Designing a nanobody against CTP--molybdopterin cytidylyltransferase

A glutamate projects from a helix of the target, CTP--molybdopterin cytidylyltransferase from a Gammaproteobacteria bacterium, placing a negative charge beside nonpolar side chains and an exposed strand edge. The binder facing it is a 119-residue nanobody. All structures and binding outcomes here are computed, and none has been measured in a laboratory.

Target sequence: MTTTGALLLAAGKSRRFGGDKRAARLPSGTTVAAETLHHLSAAFDAVHVVLRENDSDAFIESLTIEAPNAGFSRCQDAHLGMGHSLAHGVAQVVNWDCLAVCLADMPFIQARTYRQLIEAFKAEASSGAILVPTYQSKRGHPVLFGSEHFPAMQLLQGDEGAKTLLEAQANNVHFVEINDAAILRDIDQPTDLLSTAKRD

Starting binder: QVQLAETGGGLVQPGGARTLSCAASESISSFSTMGWYRQAPGKPRELVAEIISNGSTFYGDSLKGRFTISRDNAANTVNLQMNNLAPEDTALYYCNARRWVDNLRLSYWGQGTQVTVSS

The predicted pose of the binder on its target:
């Protein structure tokens, strides 16, 4: 059994949003993080959510109902940067064969796009592969990593996430063009809550 | 190794009532959250009710007012009272228990007990 899982980084800051953007409501009535988790749960074999150290029980339960089988952990060092959150999260899922680094502020990526990326990764047939989606030649999310990279990912620090790893592993990076602009669309300010993308 | 055992399922007439009980192999006070989920054939598993350690309760959207979750510390069980049952309540009902060990949330599931509502 090959496990391809979504590692959802939900411990990031809401610097320009004027509140916790993970809990902001979309026109559908669901929250940004809950909608993101909904699509991940529909596509991946497993989901693990990385939370802030002090996230409330109410917030955590709002996510749990979208993915009752998801794993959850709190990252004490999340304030030090995305690299710390990612390293913490990978340590919880070392038994996976592939992980997708997913961001909680990207609710518009649909399950069908995630499935397309999972299928593209499986076609590489390599635990050393890295898959980077692109839309109109711009790099998007999520990036998928084979299990060979998990030891190095557990050592990440700082604000740049996996950037240094991607540079070091350029020969293992495979770009896949995706016809979905949502892979570039995060929520950064309140006006971003509106979407014209087709919902599946 | 935590084990959860559901009892109380079976056949119920429309409009009827039933109480499900979940017994735990450890003290129910050791869990931060205990609750009930259900899964009908061809549908995803959904929240029915949960109770957290401070006594607060949460219910699934479609179930409000008909179902009540409670903790019985003396029996070491978490119970689900279901009233005014309808065919759409037919499902396999699972007990769930969760607790934090350091920064990791552990989750445990029972095997489930079937509730079938028919005329």
């Amino acid at each position: 059994m090959t496990t391809t899982g979504a590692l959802l980084l939900a411990a990031g800051k809401s610097r320009r949003f004027g509140g916790d953007k993970r809990a902001a409501r979309l026109p559908s009535g669901t929250t940004v993080a809950a909608e993101t988790l909904h699509h991940l749960s529909a596509a991946f074999d497993a989901v693990h959510v990385v939370l802030r150290e002090n996230d409330s029980d109410a917030f955590i339960e709002s996510l749990t109902i979208e993915a009752p089988n998801a794993g959850f952990s709190r990252c004490q060092d999340a304030h030090l940067g995305m690299g710390h959150s990612l390293a913490h999260g990978v340590a919880q899922v070392v038994n996976w064969d592939c992980l997708a680094v997913c961001l909680a502020d990207m609710p518009f990526i649909q399950a069908r796009t995630y499935r397309q990326l999972i299928e593209a990764f499986k076609a590489e047939a390599s635990s050393g592969a890295i898959l980077v989606p692109t839309y109109q030649s711009k790099r998007g999310h999520p990036v998928l990593f084979g299990s060979e990279h998990f030891p190095a990912m557990q050592l990440l620090q700082g604000d740049e996430g996996a950037k240094t790893l991607l540079e070091a592993q350029a020969n293992n990076v495979h770009f896949v063009e995706i016809n979905d602009a949502a892979i570039l669309r995060d929520i950064d300010q309140p006006t971003d809550l509106l979407s014209t993308a087709k919902r599946d | 190794q935590v084990q959860l055992a559901e009892t109380g399922g079976g056949l119920v007439q429309p409009g009827g009532a039933r109480t499900l009980s979940c017994a735990a192999s450890e003290s129910i006070s050791s869990f931060s959250t205990m609750g009930w989920y259900r899964q009908a054939p061809g549908k995803p598993r959904e929240l029915v009710a949960e109770i957290i350690s401070n006594g607060s309760t949460f219910y699934g959207d479609s179930l409000k007012g008909r179902f009540t979750i409670s903790r019985d510390n003396a029996a070491n069980t978490v119970n689900l009272q279901m009233n005014n049952l309808a065919p759409e309540d037919t499902a396999l009902y699972y007990c769930n228990a969760r607790r934090w060990v350091d920064n990791l949330r552990l989750s445990y599931w029972g095997q489930g007990t079937q509730v079938t509502v028919s005329s």

Numbering runs sequentially along each chain and follows no antibody scheme. The glutamate is target E61, flanked at the start by binder R98, R105 and E50. The binder's CDR3 loop lies along the target strand from F72 to R74. Every substitution is in the binder, and each variant is compared with the parent sequence, the best design up to that point.

Problem: Binder T33 in CDR1 grazes target E61, while N103 in CDR3 makes a backbone hydrogen bond with target R74 and rests against R74 and Q76. Does T33->L/N103->L reduce the binder's hold?

Solution: Yes, the predicted hold is greatly reduced. No reliable pose emerges, so there are no new contacts to interpret. Leucine may be too bulky or too nonpolar at either position.

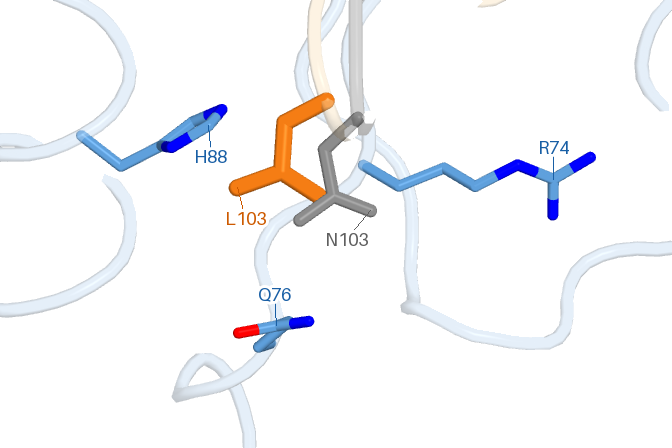
N103->L is laid onto the parent pose, with the old side chain gray, the new one orange and target R74, Q76 and H88 blue. Dashes in these pictures mark polar contacts in a single prediction; the text follows the consensus of the predictions, so the two can differ.

Problem: Binder E50 in CDR2 sits against the like charge of target E61, R98 in CDR3 forms a salt bridge to that glutamate, and N103 meets target R74 and Q76. How does E50->R/R98->P/N103->G alter the interaction?

Solution: The modelled interaction is about the same, and the parent sequence stays. P98 has no lasting contact, but R50 now bridges to target E61, plausibly compensating. G103 keeps the backbone bond to target R74, which needs no side chain.

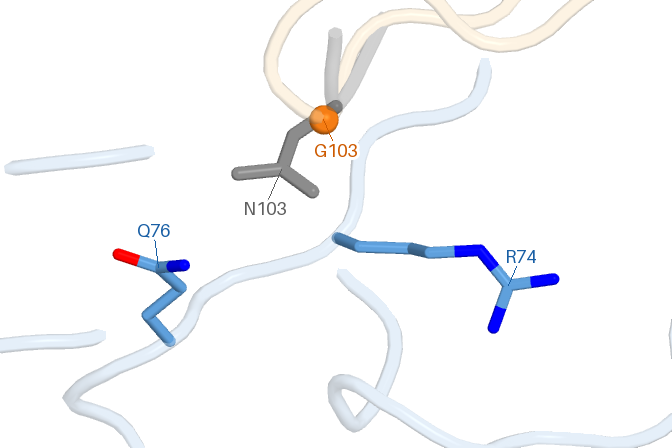
N103->G is shown beside target R74 and Q76.

Problem: Binder R105 in CDR3 bridges to target E61, hydrogen-bonds to T64, and meets F72 through both packing and a backbone bond. Binder N103 pairs with target R74. What is expected of N103->H/R105->K?

Solution: Binding is likely much impaired, with no dependable pose. Lysine keeps the charge but lacks arginine's broad hydrogen-bonding group, so it may not reach target E61 and T64 together. The histidine could also contribute.

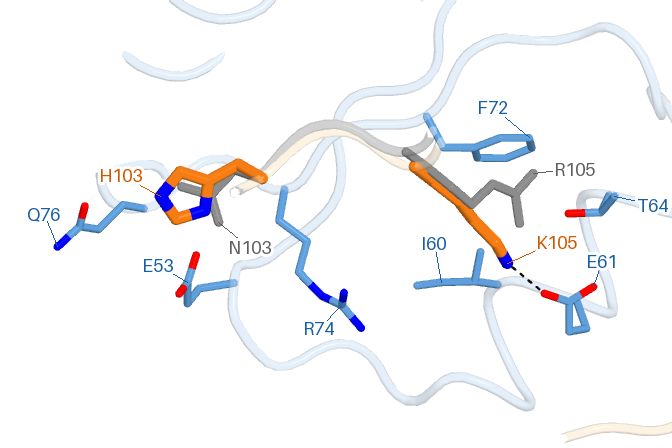
R105->K and N103->H appear with target E61, T64, F72, R74 and Q76.

Problem: Binder R98 pairs with target E61, and W100 in CDR3 covers target I60, F72, S73 and R74. Is R98->K/W100->G a gain, a loss or a wash?

Solution: A large predicted loss, leaving the binder's placement uncertain. Glycine removes the whole ring system spanning helix and strand, a likely cost, although its effect cannot be separated from the lysine's.

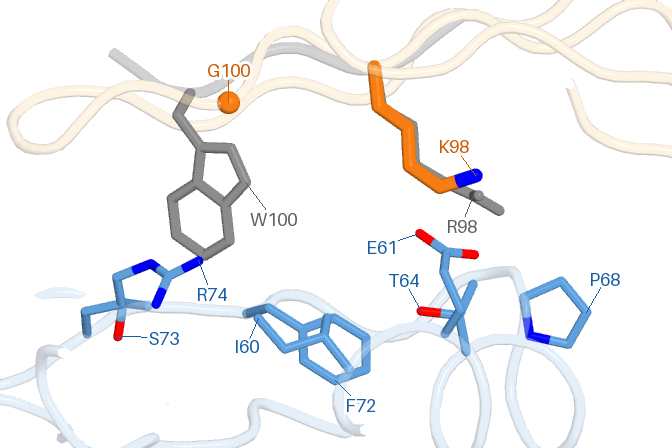
W100->G and R98->K are overlaid on the parent pose near target I60, E61, F72 and R74.

Problem: Binder R98 and R105 both pair with target E61, and N103 lies against target R74. Does R98->Y/N103->D/R105->K loosen the hold?

Solution: Yes, the computed hold is far weaker, and no pose is trustworthy. Replacing both arginines probably leaves target E61 poorly matched, whatever an aspartate might offer target R74.

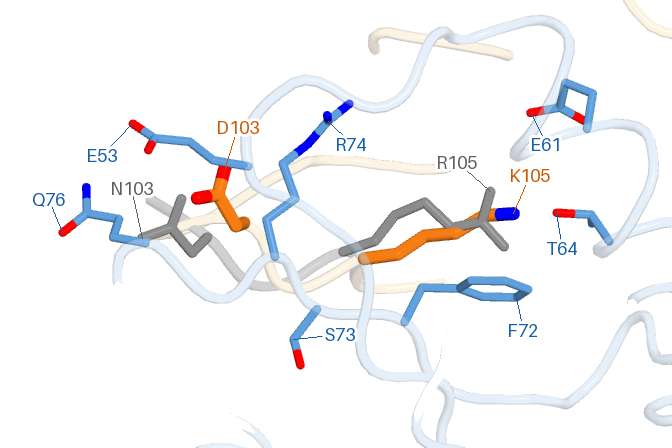
R105->K and N103->D are laid onto the parent pose by target E61, T64, F72 and R74.

Problem: Binder L104 only brushes target H48, F72, S73 and Q92, while its neighbor R105 engages target E61, T64 and F72. How does L104->Y/R105->S change the interaction?

Solution: The predicted interaction is sharply diminished, with no settled pose. Serine is uncharged and probably too short to replace arginine's contacts, and tyrosine may also fit poorly.

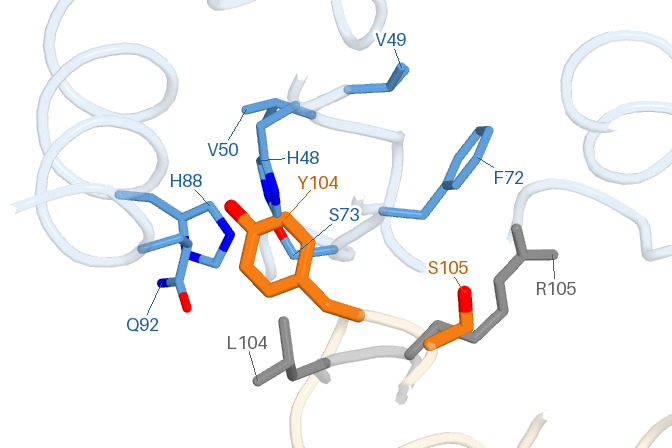
R105->S and L104->Y are superimposed on the parent pose near target H48, F72, S73 and Q92.

Problem: Binder R98 bridges to target E61, N103 bonds to target R74, and L104 skims the same strand. How should R98->S/N103->E/L104->V compare with the parent sequence?

Solution: Binding is expected to be far poorer, and the complex cannot be modelled reliably. The loop loses a positive charge and gains a negative one, which may suit this acidic helix badly.

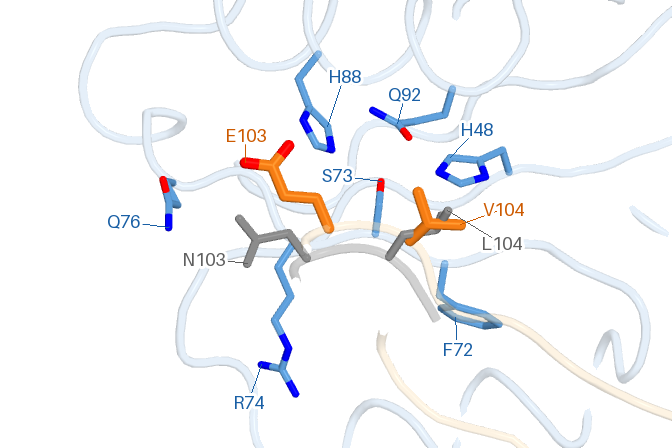
N103->E and L104->V are placed on the parent pose beside target F72, S73, R74 and Q76.

Problem: Binder W100 lies across target I60 and the strand, and R105 links target E61, T64 and F72. Gain, loss or wash for W100->Y/R105->K?

Solution: A large computed loss, without a credible pose. Aromatic character and charge both survive, which suggests that exact shape matters at one or both positions.

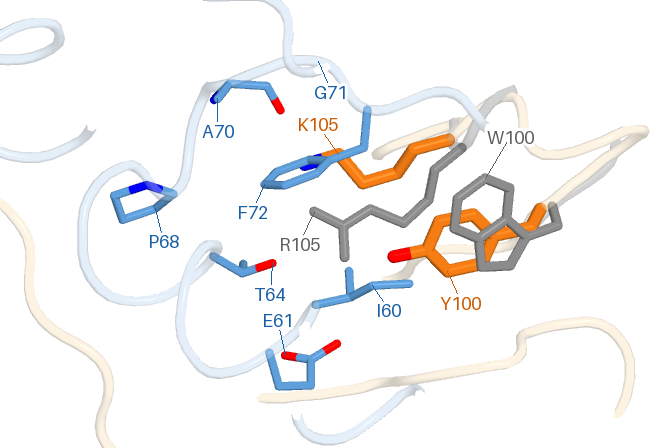
W100->Y and R105->K are overlaid on the parent pose with target I60, E61, T64 and F72.

Problem: Binder R98 pairs with target E61, and L104 lightly touches target H48, F72, S73 and Q92. Does R98->I/L104->H reduce the hold?

Solution: Yes, the predicted hold falls steeply, and no clear pose remains. The salt bridge is removed with no arginine at binder position 50 to take over, a possible cause alongside the more polar histidine.

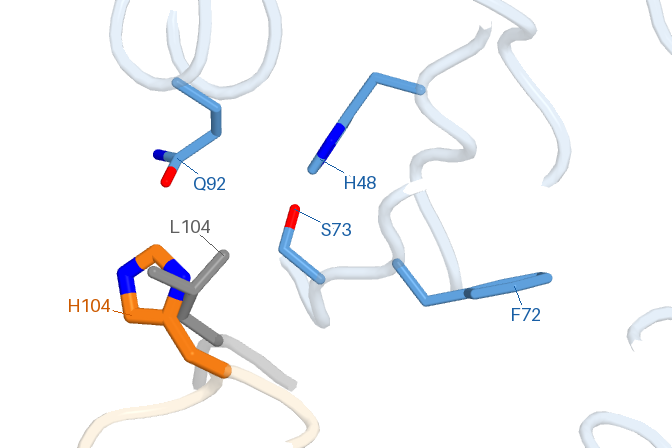
L104->H is shown among target H48, F72, S73 and Q92.

Problem: Binder T33 grazes target E61, W100 covers target I60 and the strand, and N103 meets target R74 and Q76. What does T33->Y/W100->Y/N103->H do to the interaction?

Solution: The modelled interaction is greatly diminished and its geometry uncertain. Tyrosine may cover less surface than tryptophan, or the other new rings may crowd the interface.

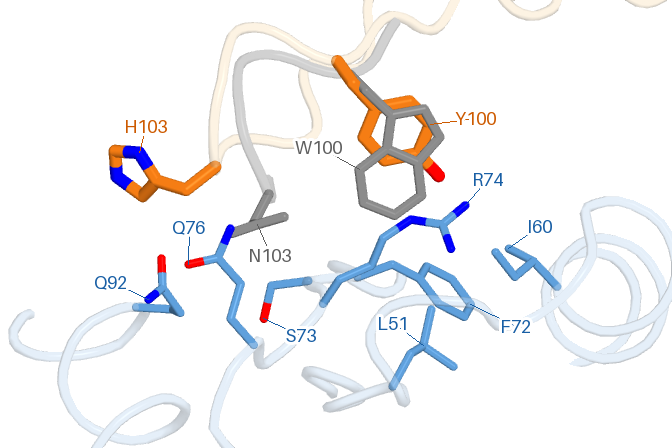
W100->Y and N103->H are laid onto the parent pose near target I60, F72, R74 and Q76.

Problem: Binder E50 lies against target E61, whose charge binder R98 complements. What is the expected outcome of E50->D/R98->E?

Solution: Binding is likely far worse, with no convincing pose. Position 50 stays acidic while position 98 reverses its charge, so repulsion from target E61 is a reasonable explanation.

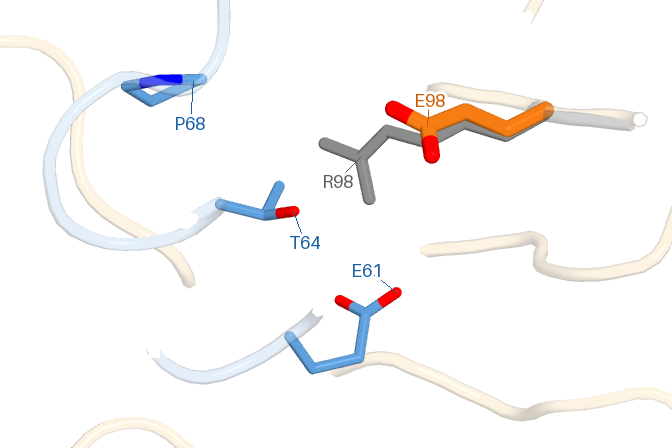
R98->E is superimposed on the parent pose beside target E61, T64 and P68.

Problem: Binder S56 in CDR2 has no lasting target contact, while N103 touches target R74 and Q76. Is S56->T/N103->S a gain, a loss or a wash?

Solution: A predicted gain, and this variant becomes the parent sequence. S103 keeps only the backbone bond to target R74, and T56 makes no steady contact. Elsewhere, binder W100 gains a hydrogen bond to target D57, and framework W109 stops resting on target P68. The benefit may be indirect, since contacts at the substituted positions do not explain it.

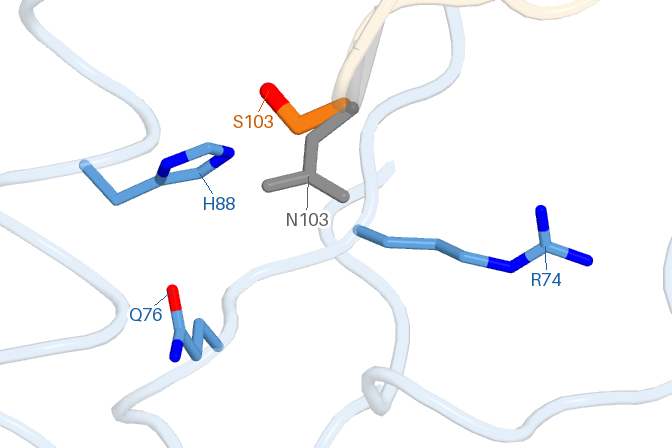
N103->S appears with target R74, Q76 and H88.

Problem: In this parent sequence, binder T33 touches and hydrogen-bonds to target E61, I52 in CDR2 rests on target D57 and A58, and S103 bonds to target R74. Does T33->A/I52->V/S103->N weaken the hold?

Solution: No, the predicted hold becomes firmer, and all three substitutions are carried forward. A33 still touches target E61, V52 now reaches it too, and N103 again lies against target R74. Binder S32 picks up target D57, while binder F58 trades target A58 for I65. Smaller side chains at 33 and 52 may let the helix settle closer, though no substitution is tested alone.

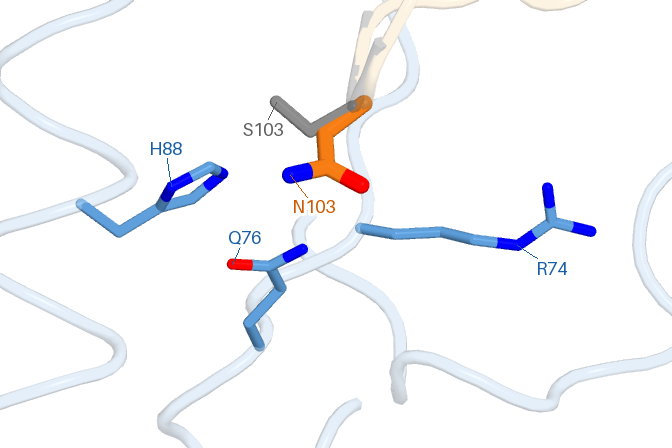
S103->N is shown beside target R74, Q76 and H88.

Problem: Binder V52 contacts target D57, A58 and E61, and R105 engages target E61, T64 and F72. How does V52->I/R105->Q alter the interaction?

Solution: The computed interaction is greatly diminished, and the pose shifts. I52 keeps valine's partners, but Q105 retains only the packing and backbone bond with target F72. Binder S32 and W100 lose their links to target D57, and binder A33 leaves target E61. Losing arginine's salt bridge and its bond to target T64 is the likelier cause.

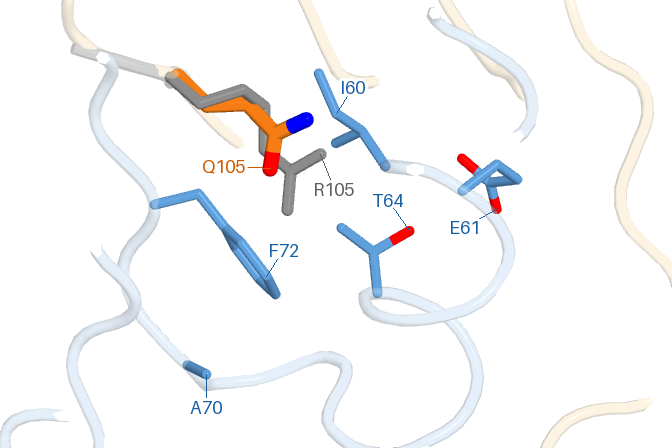
R105->Q appears with target I60, E61, T64, A70 and F72.

Problem: Binder A33 sits against target E61, N103 pairs with target R74, and L104 brushes the strand. What is expected of A33->Y/N103->L/L104->H?

Solution: Binding is likely much impaired, and no reliable pose is found. Tyrosine may crowd the helix, but either CDR3 substitution could also be responsible.

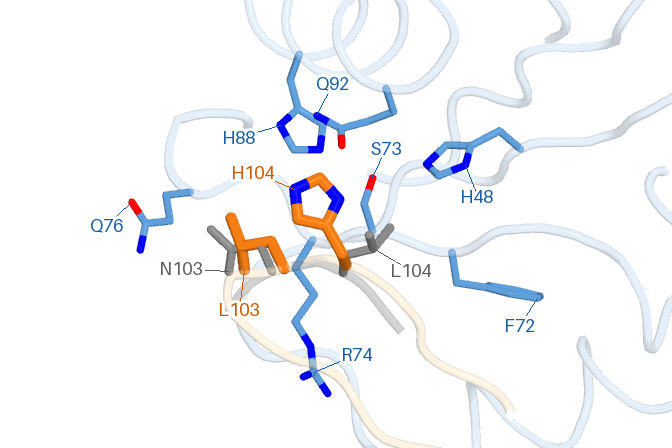
N103->L and L104->H are overlaid on the parent pose near target H48, F72, R74 and Q76.

Problem: In the binder's CDR2, S53 grazes target D57, T56 grazes target A58, and F58 lies over target E61, S62 and I65. Gain, loss or wash for S53->I/T56->D/F58->L?

Solution: A predicted loss, though milder than the earlier ones. I53 and D56 make no steady contact, and L58 reaches only target I65. Binder S32 and V52 lose target D57, and binder A33 loses target E61. Leucine probably covers the helix less fully than the ring, and the added negative charge may not help.

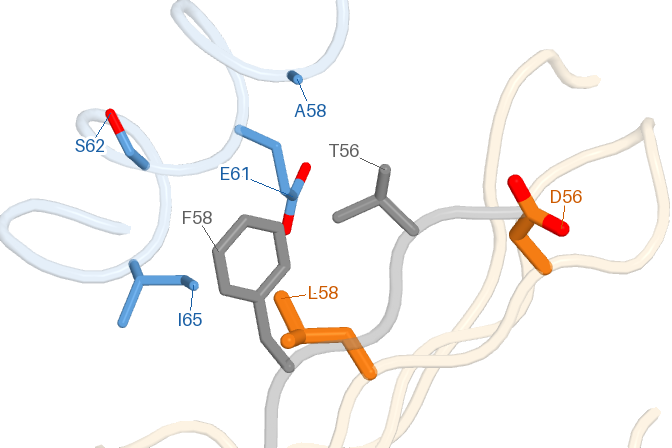
F58->L and T56->D are shown with target A58, E61, S62 and I65.

Problem: Binder N54 in CDR2 just reaches target A58, and S107 in CDR3 has no lasting target contact. Does N54->D/S107->T reduce the hold?

Solution: No, the modelled hold becomes firmer, and both substitutions join the parent sequence. D54 still only grazes target A58 and T107 has no steady partner, so the contacts do not explain the gain.

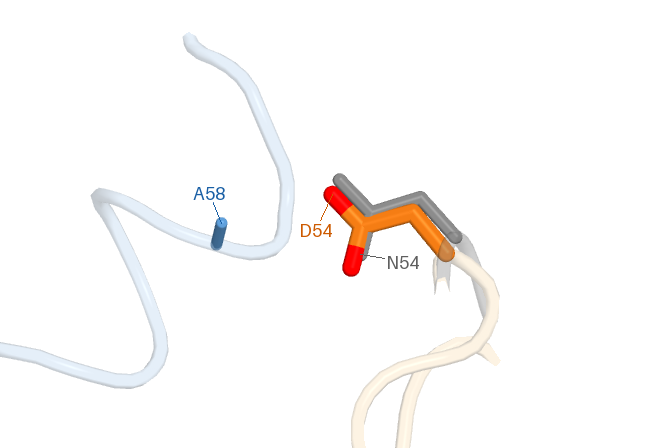
N54->D is shown next to target A58.

Problem: Binder A33 rests on target E61, and S53 brushes target D57. How does A33->R/S53->G affect the interaction?

Solution: The predicted interaction is greatly diminished, even though R33 forms a salt bridge with target E61. G53 has no steady contact, binder S32 and V52 lose target D57, and binder L47 loses target I65, while binder W109 gains contacts with target P68 and N69. The long arginine may push the binder off part of the helix, or glycine may loosen CDR2.

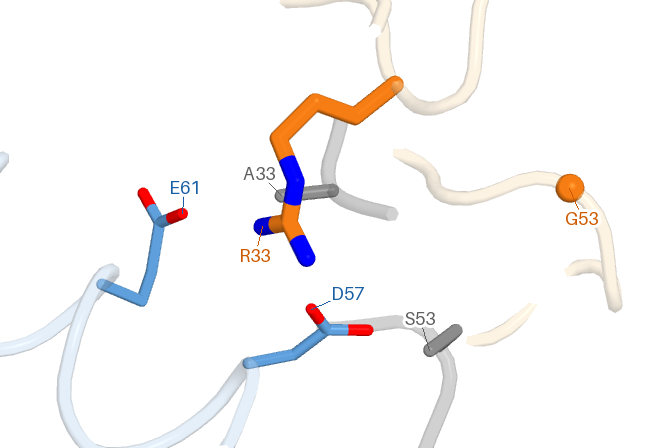
A33->R and S53->G appear beside target D57 and E61.

The best design overall carries T33->A/I52->V/N54->D/S56->T/S107->T. It is predicted to bind far better than the start, with a confidently modelled interface.

Final binder: QVQLAETGGGLVQPGGARTLSCAASESISSFSAMGWYRQAPGKPRELVAEIVSDGTTFYGDSLKGRFTISRDNAANTVNLQMNNLAPEDTALYYCNARRWVDNLRLTYWGQGTQVTVSS

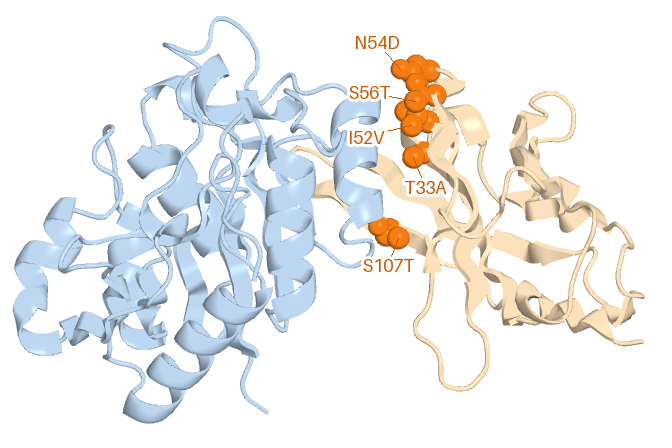
The final complex shows the target in pale blue and the binder in pale orange, with side chains that differ from the start as orange spheres.

The predictions favor a binder that meets target E61 with well-placed positive charge. That means arginine at binder position 105, which also reaches target T64 and F72, and arginine at 98, although one at 50 may stand in for it. They favor tryptophan at 100, spanning target I60 and the strand and bonding to target D57. Binder position 103 pairs with target R74 through its backbone, and asparagine, serine and glycine all appear compatible.

Along the helix, the favored design has a small alanine at binder position 33, valine at 52 and phenylalanine at 58, with framework L47 and Y37 covering target I65 and P68. It also keeps binder D54, T56 and T107, for reasons the contacts leave unclear. Because substitutions always come in groups, single-position lessons remain inferences. With that caution, the predictions argue against bulk at 33, larger side chains at 103, an acid at 98, and even conservative replacements of W100 or R105.